# A nanobody against a ketosteroid isomerase-like protein

The surface covered by this nanobody lay on a ketosteroid isomerase-like protein from Propionibacteriaceae. It consisted mainly of neighbouring strands and their adjoining loops, with helical residues along one edge.

Target sequence, possibly a single domain of the protein: MSDAEDVLAAARRRAEALSTGDADGLRASMHEECRWTSFAGLVLDRDDYIRRNTTTVGWAAQEIVQPLIRVIGDCAVLTGTVIDIVAGAGGEPEEFRLLITMTWIRDSGRWRLLAGHAGPRLRAAAED

Starting nanobody: EVQLVESGGGLVQAGGSLRLSCVASGIGSSLYFMAWYRQPPGNERDWVATIFGRRVFYADSVKGRFTVSRDNAKNTLYLQMNSLEPEDTATYYCWDVRAQIWGQGTLVTVSS

Computed backbone of the complex, before any changes:
């Protein structure tokens, strides 16, 4: 498989770990120095990201739509749209569309997320 | 393609009980993240309950009266409705949240 295919598979494994509350799977997908900038502008380290997204936010799915992946050596940048389906503390499911940029690094033969940045959440399709 | 079929609706006296079923089928079907909604006559669809993994959440209006369960072997989601009130009259829908698929609904009428 190409490096781009491997990066996309890693990104989809991370999305699956979110959707099943799999803290160990999230940790395996994320570099220890990972920083995630959330849709709300919070910057989270790996432990804070995992804790929030496996205890407070209920994840049903993240669909990665039309990803564009650039691979240069051991670094890859994924850009694209995600469709997030989540339930907050109240329990009612909601769907959001947002743009993401993710930086992946090959570390010990595995692609790991080093950085991510999510744009604002939108409830309904907006004009592109 | 995921398909959902609700059943078990009908006419019941206030104070009575009904159990609704939602049978899921098709490639990719799963009961992991499911919800029940209801649409009262002439109104918008209201959230009733969500099941997510092993956690279940209820709208305040149904807490203590309604219970969600599932049987993965039968690929079936249940909504047990007790102590029914006329305000519970609605068409009840199951929703596969991951697949974004609605069932066709089952009508529940609660008479006073």
């Amino acid at each position: 498989m190409s490096d781009a295919e491997d990066v996309l598979a890693a990104a989809r494994r991370r999305a699956e770990a979110l959707s099943t509350g799999d803290a160990d799977g999230l940790r395996a997908s994320m570099h220890e120095e990972c920083r995630w900038t959330s849709f709300a502008g919070l910057v989270l380290d790996r432990d804070d990201y995992i804790r929030r997204n496996t205890t407070t936010v209920g994840w049903a799915a993240q669909e990665i739509v039309q990803p564009l992946i650039r691979v240069i050596g051991d670094c890859a940048v994924l850009t694209g749209t995600v469709i997030d389906i989540v339930a907050g503390a109240g329990g009612e499911p909601e769907e959001f569309r947002l743009l993401i940029t993710m930086t992946w690094i090959r570390d010990s033969g595995r692609w790991r997320l080093l950085a991510g940045h999510a744009g604002p959440r939108l409830r309904a399709a907006a004009e592109d | 393609e995921v398909q959902l079929v609700e059943s078990g609706g009908g006419l019941v006296q206030a104070g009575g009980s009904l159990r609704l079923s939602c049978v899921a089928s098709g490639i990719g079907s799963s009961l992991y993240f499911m919800a029940w909604y209801r649409q009262p006559p002439g109104n918008e669809r209201d959230w009733v309950a969500t099941i997510f993994g092993r956690r279940v959440f209820y709208a305040d209006s149904v807490k203590g009266r309604f219970t969600v369960s599932r049987d993965n072997a039968k690929n079936t989601l249940y909504l047990q409705m007790n102590s029914l009130e006329p305000e519970d009259t609605a068409t009840y829908y199951c929703w596969d949240v991951r697949a974004q698929i609605w069932g066709q609904g089952t009508l529940v009428t609660v008479s006073s």

Residues are numbered sequentially along each chain, without an antibody numbering scheme. All structures and outcomes here came from computation, and no affinity was measured. Each candidate carried one replacement in the binder and was compared with the parent sequence, meaning the best design up to that point.

## CDR2 and CDR1 along the target's strands and loops

With Phe57Tyr in place in CDR2, the binder was predicted to outbind the starting design. Both rings rested against target Gly91, where the absence of a side chain lets an aromatic face approach the backbone. The added hydroxyl had no evident hydrogen-bond partner, so the contacts did not explain the gain. Tyr57 was carried forward.

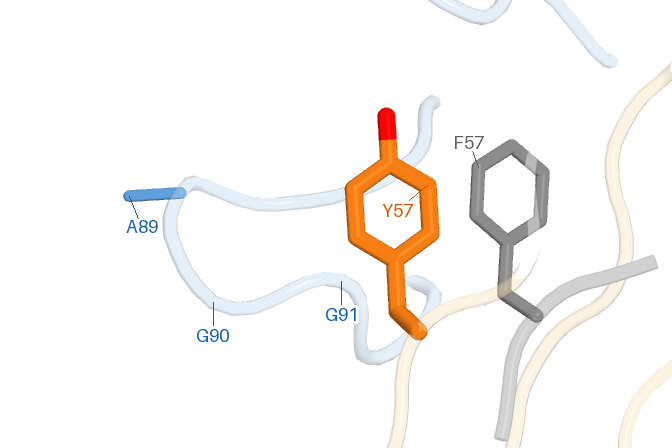
Phe57Tyr beside target Ala89, Gly90 and Gly91, with the old side chain gray, the new one orange and target residues blue. The close-ups each come from a single predicted structure, whose polar contacts are dashed; the text counts only contacts that most of the models share.

The Tyr32Lys replacement in CDR1 greatly helped predicted binding. Neither residue held a steady contact with the target, but the interface shifted. Binder Phe52 left target Gly58 for Ala60 and Val86, binder Trp47 reached target Gly90, and binder Phe33 gave up target Trp59 and Ala87. The benefit was probably indirect, arising from how these aromatic residues settled. Lys32 joined the parent sequence.

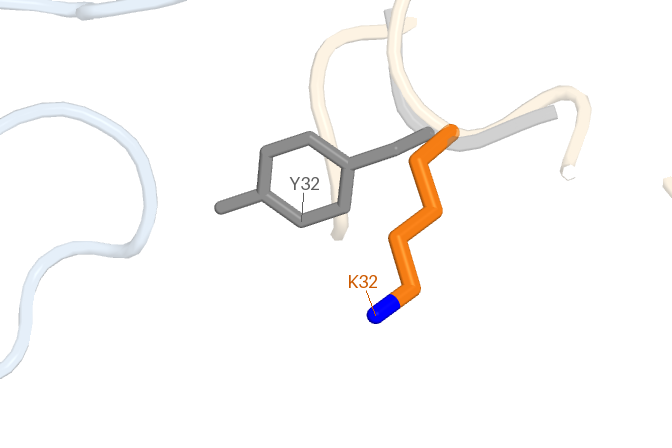
Tyr32Lys, with the old binder laid onto the new pose and no target residue close enough to be drawn.

As a variant of this parent, Thr50Val in CDR2 was a far weaker binder in the prediction. Threonine had hydrogen-bonded to the backbone of target Gly91 and leaned against Pro93, whereas the variant could not be placed reliably. Valine has nearly the same shape but no hydroxyl, which suggested that the hydrogen bond mattered. Thr50 was retained.

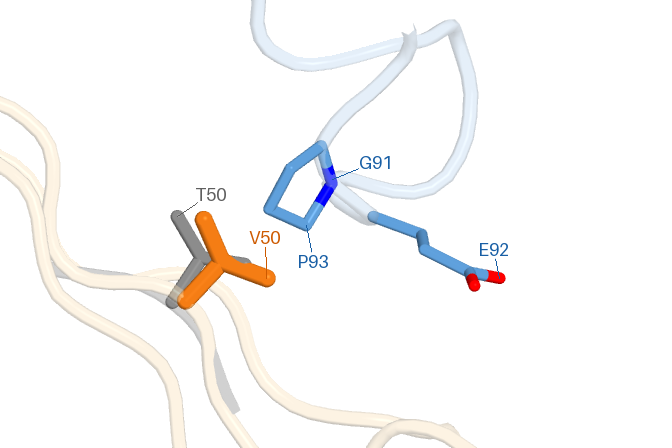
Thr50Val near target Gly91, Glu92 and Pro93, with the variant laid onto the earlier design's pose.

With Phe33Met in CDR1, the binder was expected to underperform the parent. Methionine kept the ring's contact with target Ala60 and added Gly58, but binder Phe52 lost target Ala60 and Val86, and binder Trp47 lost target Gly90. A flexible chain may have supported the surrounding packing less well than a phenyl ring. Phe33 stayed.

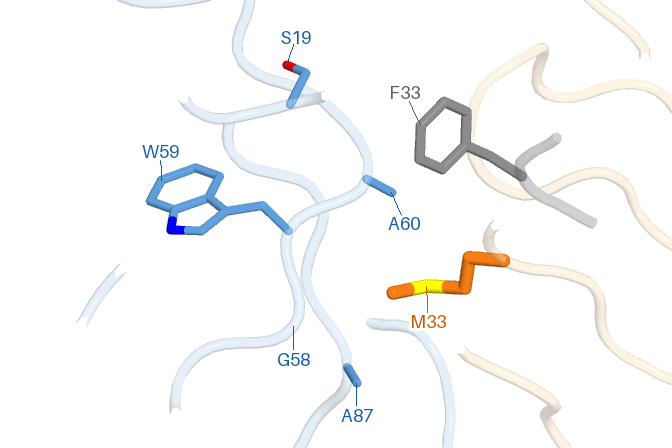
Phe33Met among target Ser19, Gly58, Trp59, Ala60 and Ala87.

## CDR3 and CDR1 around target Glu16 and Ala60

The Arg98Asn replacement in CDR3 severely hurt predicted binding. Arginine had formed a salt bridge with Glu16, on a target helix, and a hydrogen bond to the backbone of target Ala60. The shorter, neutral asparagine kept the hydrogen bond but not the salt bridge, and binder Phe52 and Trp47 also lost contacts. Arginine's charge and reach therefore seemed important, and it was kept.

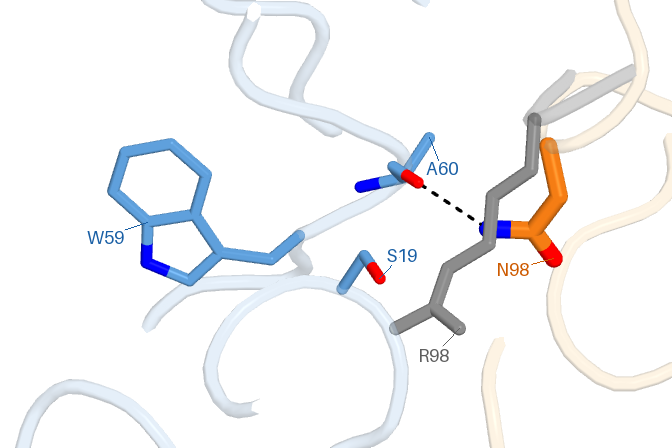
Arg98Asn near target Ser19, Trp59 and Ala60, with the old binder laid onto the new pose.

The Phe33Trp candidate was modelled as a much weaker binder than the parent. Phenylalanine had sat against target Ala60, but with tryptophan no dependable binding position emerged. The indole may have been too large for the space. Together with the methionine result, this suggested a site suited to a ring of modest size, and Phe33 remained.

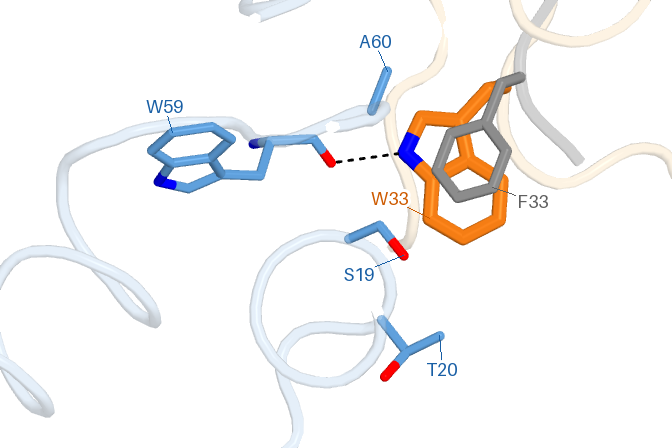
Phe33Trp near target Ser19, Thr20, Trp59 and Ala60.

With Arg98Leu in place, the binder fell far behind the parent in predicted binding. Leucine only grazed target Ala60, Ala61 and Ile85, offering neither the salt bridge to Glu16 nor the backbone hydrogen bond. Binder Val97 also lost target Ile85. A hydrophobic side chain evidently compensated for the missing charge no better than a polar one had, so Arg98 stayed.

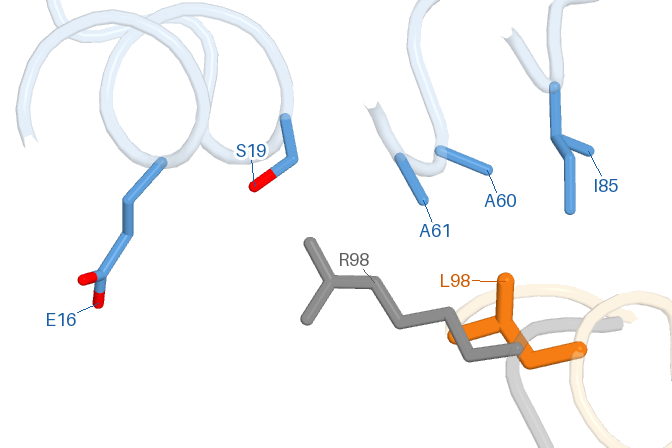
Arg98Leu among target Glu16, Ser19, Ala60, Ala61 and Ile85.

## CDR2 around target Ala87 and Gly91

The Phe52Val replacement hurt predicted binding. The ring had spanned a nonpolar patch formed by target Trp59, Ala60, Val86, Ala87 and Pro93, whereas valine reached only Gly58. Binder Phe33 took over part of the patch, but binder Tyr57, Val97 and Gln100 all lost contacts. Valine was probably too small to bridge these stretches of the target chain, and Phe52 was retained.

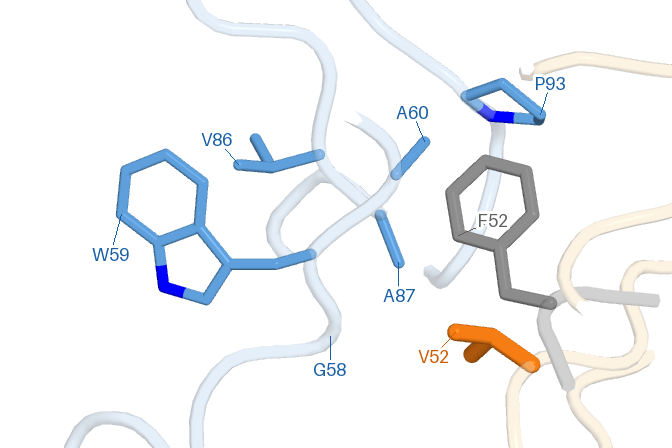
Phe52Val beside target Gly58, Trp59, Ala60, Val86, Ala87 and Pro93.

As a variant of the parent, Tyr57Leu was predicted to be a weaker binder. Tyrosine now lay across both target Ala87 and Gly91, while leucine touched only Gly91. Binder Phe33 gained contacts, but binder Phe52 lost target Ala60, Val86 and Pro93. Leucine's shorter, branched chain seemed a poorer cover for this surface, and Tyr57 was kept.

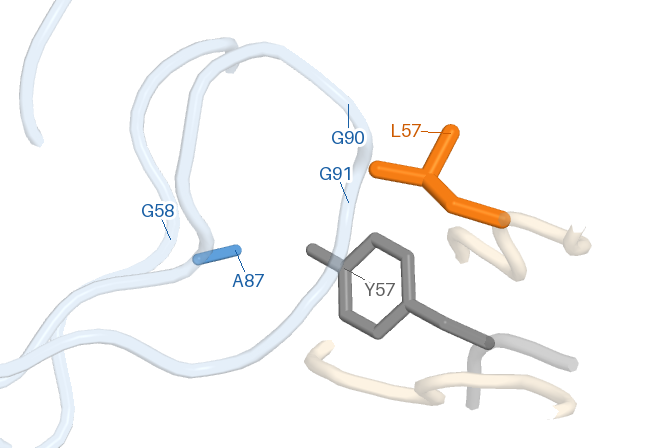
Tyr57Leu near target Gly58, Ala87, Gly90 and Gly91.

## The surface facing target Pro93

With Thr50Tyr in place, the binder was computed to underperform the parent by a wide margin. Threonine's hydrogen bond to target Gly91 and contact with Pro93 gave way to an uncertain pose. Tyrosine has a hydroxyl, but carries it at the far end of a bulky ring. Read alongside valine, this implied a need for both small size and a well-placed hydroxyl. Thr50 remained.

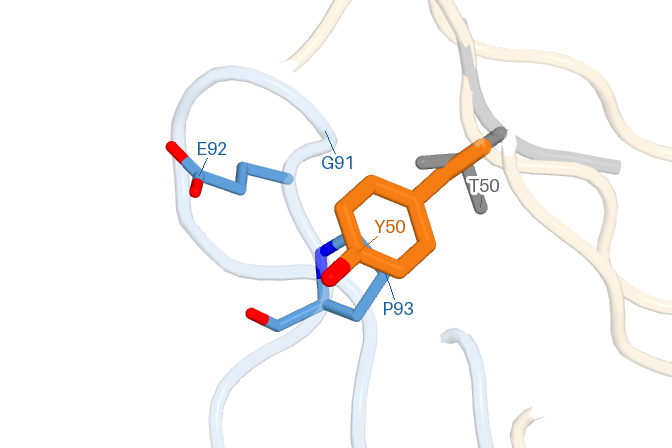
Thr50Tyr near target Gly91, Glu92 and Pro93, with the variant laid onto the earlier design's pose.

The Ala35Val replacement in CDR1 was very damaging to predicted binding. Valine touched target Pro93 just as alanine had, but binder Thr50 lost that proline, and framework Tyr37 lost its hydrogen bond and packing with target Glu92. The extra bulk probably held the target strand away from the binder. Ala35 was retained.

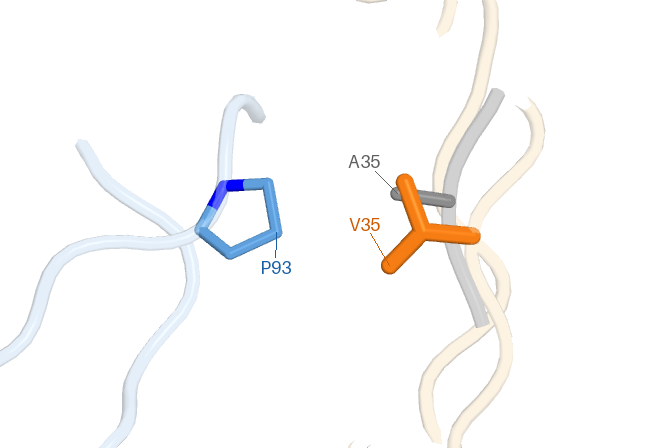
Ala35Val facing target Pro93.

The Ala35Phe candidate was expected to be a far weaker binder than the parent. Alanine's methyl group had met target Pro93 directly, while the phenylalanine variant had no well-defined position on the target. Aromatic rings often pack well against proline, but there was presumably no room for one here. The parent kept Ala35.

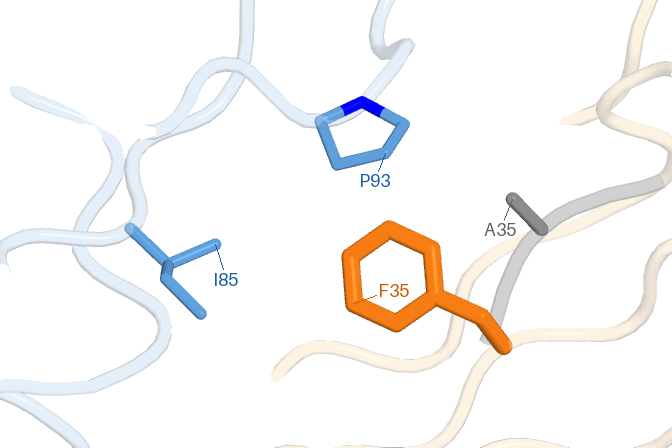
Ala35Phe near target Ile85 and Pro93.

With Val97Trp in CDR3, the binder was predicted to fall well short of the parent. Valine had made compact hydrophobic contacts with target Ile85 and Pro93, and the variant could not be docked with confidence. Crowding by the indole was a plausible cause, although no intermediate size was tried. Val97 stayed.

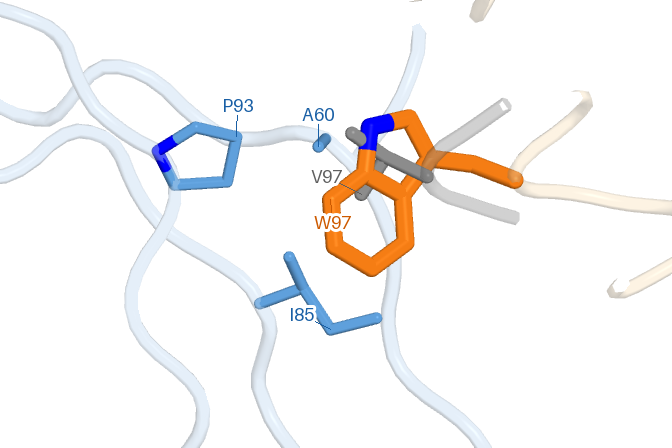
Val97Trp near target Ala60, Ile85 and Pro93.

The Ala35Asp replacement sharply reduced predicted binding. Alanine's contact with target Pro93 was again replaced by an unreliable pose. Burying a carboxylate against a nonpolar ring would be costly, but the simplest inference covering valine, phenylalanine and aspartate was that all were too large. Ala35 was kept.

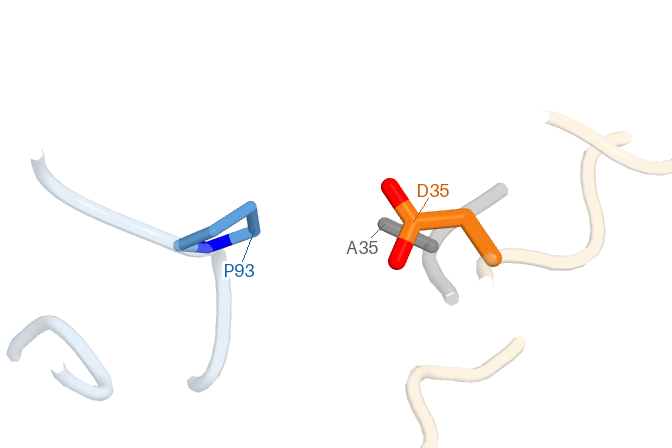
Ala35Asp facing target Pro93.

## The flanks of the interface in CDR2 and CDR3

As a variant of the parent, Tyr57Trp was a much weaker binder in the model. Tryptophan kept target Gly91 but exchanged Ala87 for Gly90. Binder Trp47 lost target Gly90, and binder Phe52 moved from target Ala60 and Val86 to Gly58. The wider ring appeared to disturb its neighbours, and Tyr57 remained.

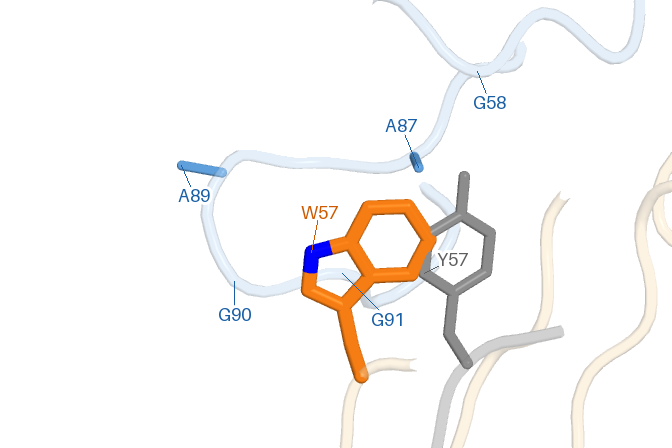
Tyr57Trp near target Gly58, Ala87, Ala89, Gly90 and Gly91.

With Tyr57Phe restoring the original residue, now alongside Lys32, the binder was predicted to underperform the parent greatly. Both rings contacted target Ala87 and Gly91. Across the interface, however, binder Arg98 lost its bonds to target Glu16 and Ala60, and binder Gln100 lost its hydrogen bond to target Glu95. The local contacts did not explain how removing a hydroxyl acted at such a distance. Tyr57 was retained.

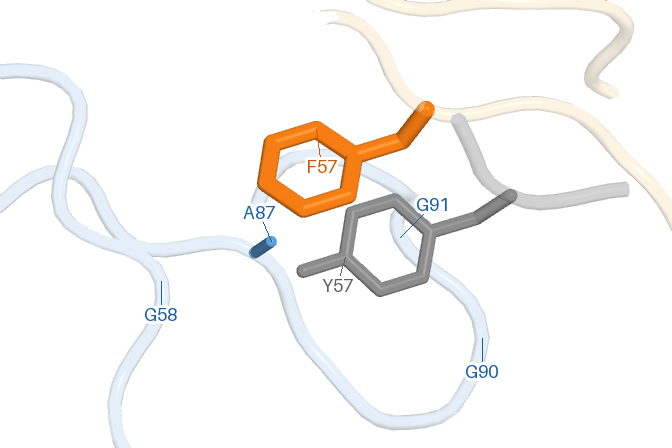
Tyr57Phe near target Gly58, Ala87, Gly90 and Gly91.

The Gln100Arg replacement in CDR3 helped predicted binding. Glutamine had hydrogen-bonded to target Glu95, whereas arginine formed salt bridges with both Glu63 and Glu95. Its length and positive charge seemed well matched to these acidic strand residues, apparently outweighing the loss of the hydrogen bond from binder Arg98 to the backbone of target Ala60. Arg100 joined the parent sequence.

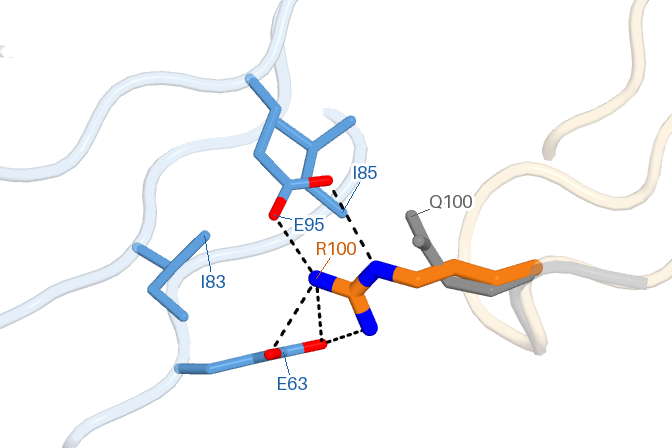
Gln100Arg among target Glu63, Ile83, Ile85 and Glu95.

As a variant of this new parent, Tyr57Gln was computed to be a weaker binder. Like leucine, glutamine kept target Gly91 but lost Ala87, while binder Phe52 lost target Ala60, Val86 and Pro93 and binder Phe33 gained contacts. A polar tip without the ring thus appeared insufficient, and Tyr57 stayed.

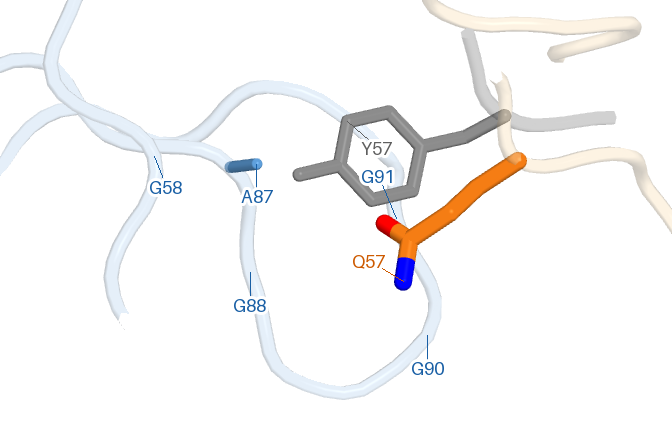
Tyr57Gln near target Gly58, Ala87, Gly88, Gly90 and Gly91.

## What the target favored

The best design combined Tyr32Lys, Phe57Tyr and Gln100Arg. It was predicted to bind far better than the starting nanobody, with a confidently modelled interface.

Final sequence: EVQLVESGGGLVQAGGSLRLSCVASGIGSSLKFMAWYRQPPGNERDWVATIFGRRVYYADSVKGRFTVSRDNAKNTLYLQMNSLEPEDTATYYCWDVRARIWGQGTLVTVSS

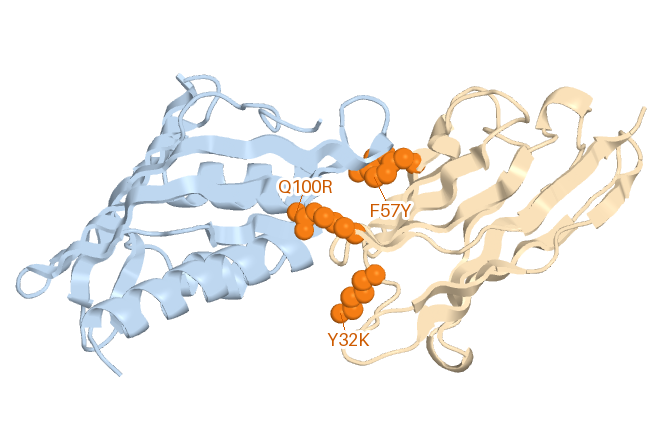
The whole final complex, with the target pale blue, the binder pale orange and the side chains that differ from the start as orange spheres.

The predictions favored a closely fitted centre over target Pro93. Binder Ala35 and Val97 supplied small nonpolar side chains there, and Thr50 supplied a short hydroxyl-bearing one that bonded to the backbone of target Gly91. Framework Tyr37 and Trp47 met target Glu92, although neither was varied.

Around this centre, the predictions favored particular aromatic rings: phenylalanine at binder position 33 against target Ala60, phenylalanine at 52 across the patch including target Trp59 and Val86, and tyrosine at 57 over target Ala87 and Gly91. In CDR3 they favored long, positive side chains, with Arg98 paired to target Glu16 and Arg100 to target Glu63 and Glu95. Lysine was preferred to tyrosine at binder position 32, apparently for an indirect reason.

The changes to avoid, by the same predictions, were added bulk at binder positions 33, 35, 50, 57 and 97, loss of the hydroxyl at 50 or 57, loss of the ring at 33, 52 or 57, and removal of the positive charge at 98.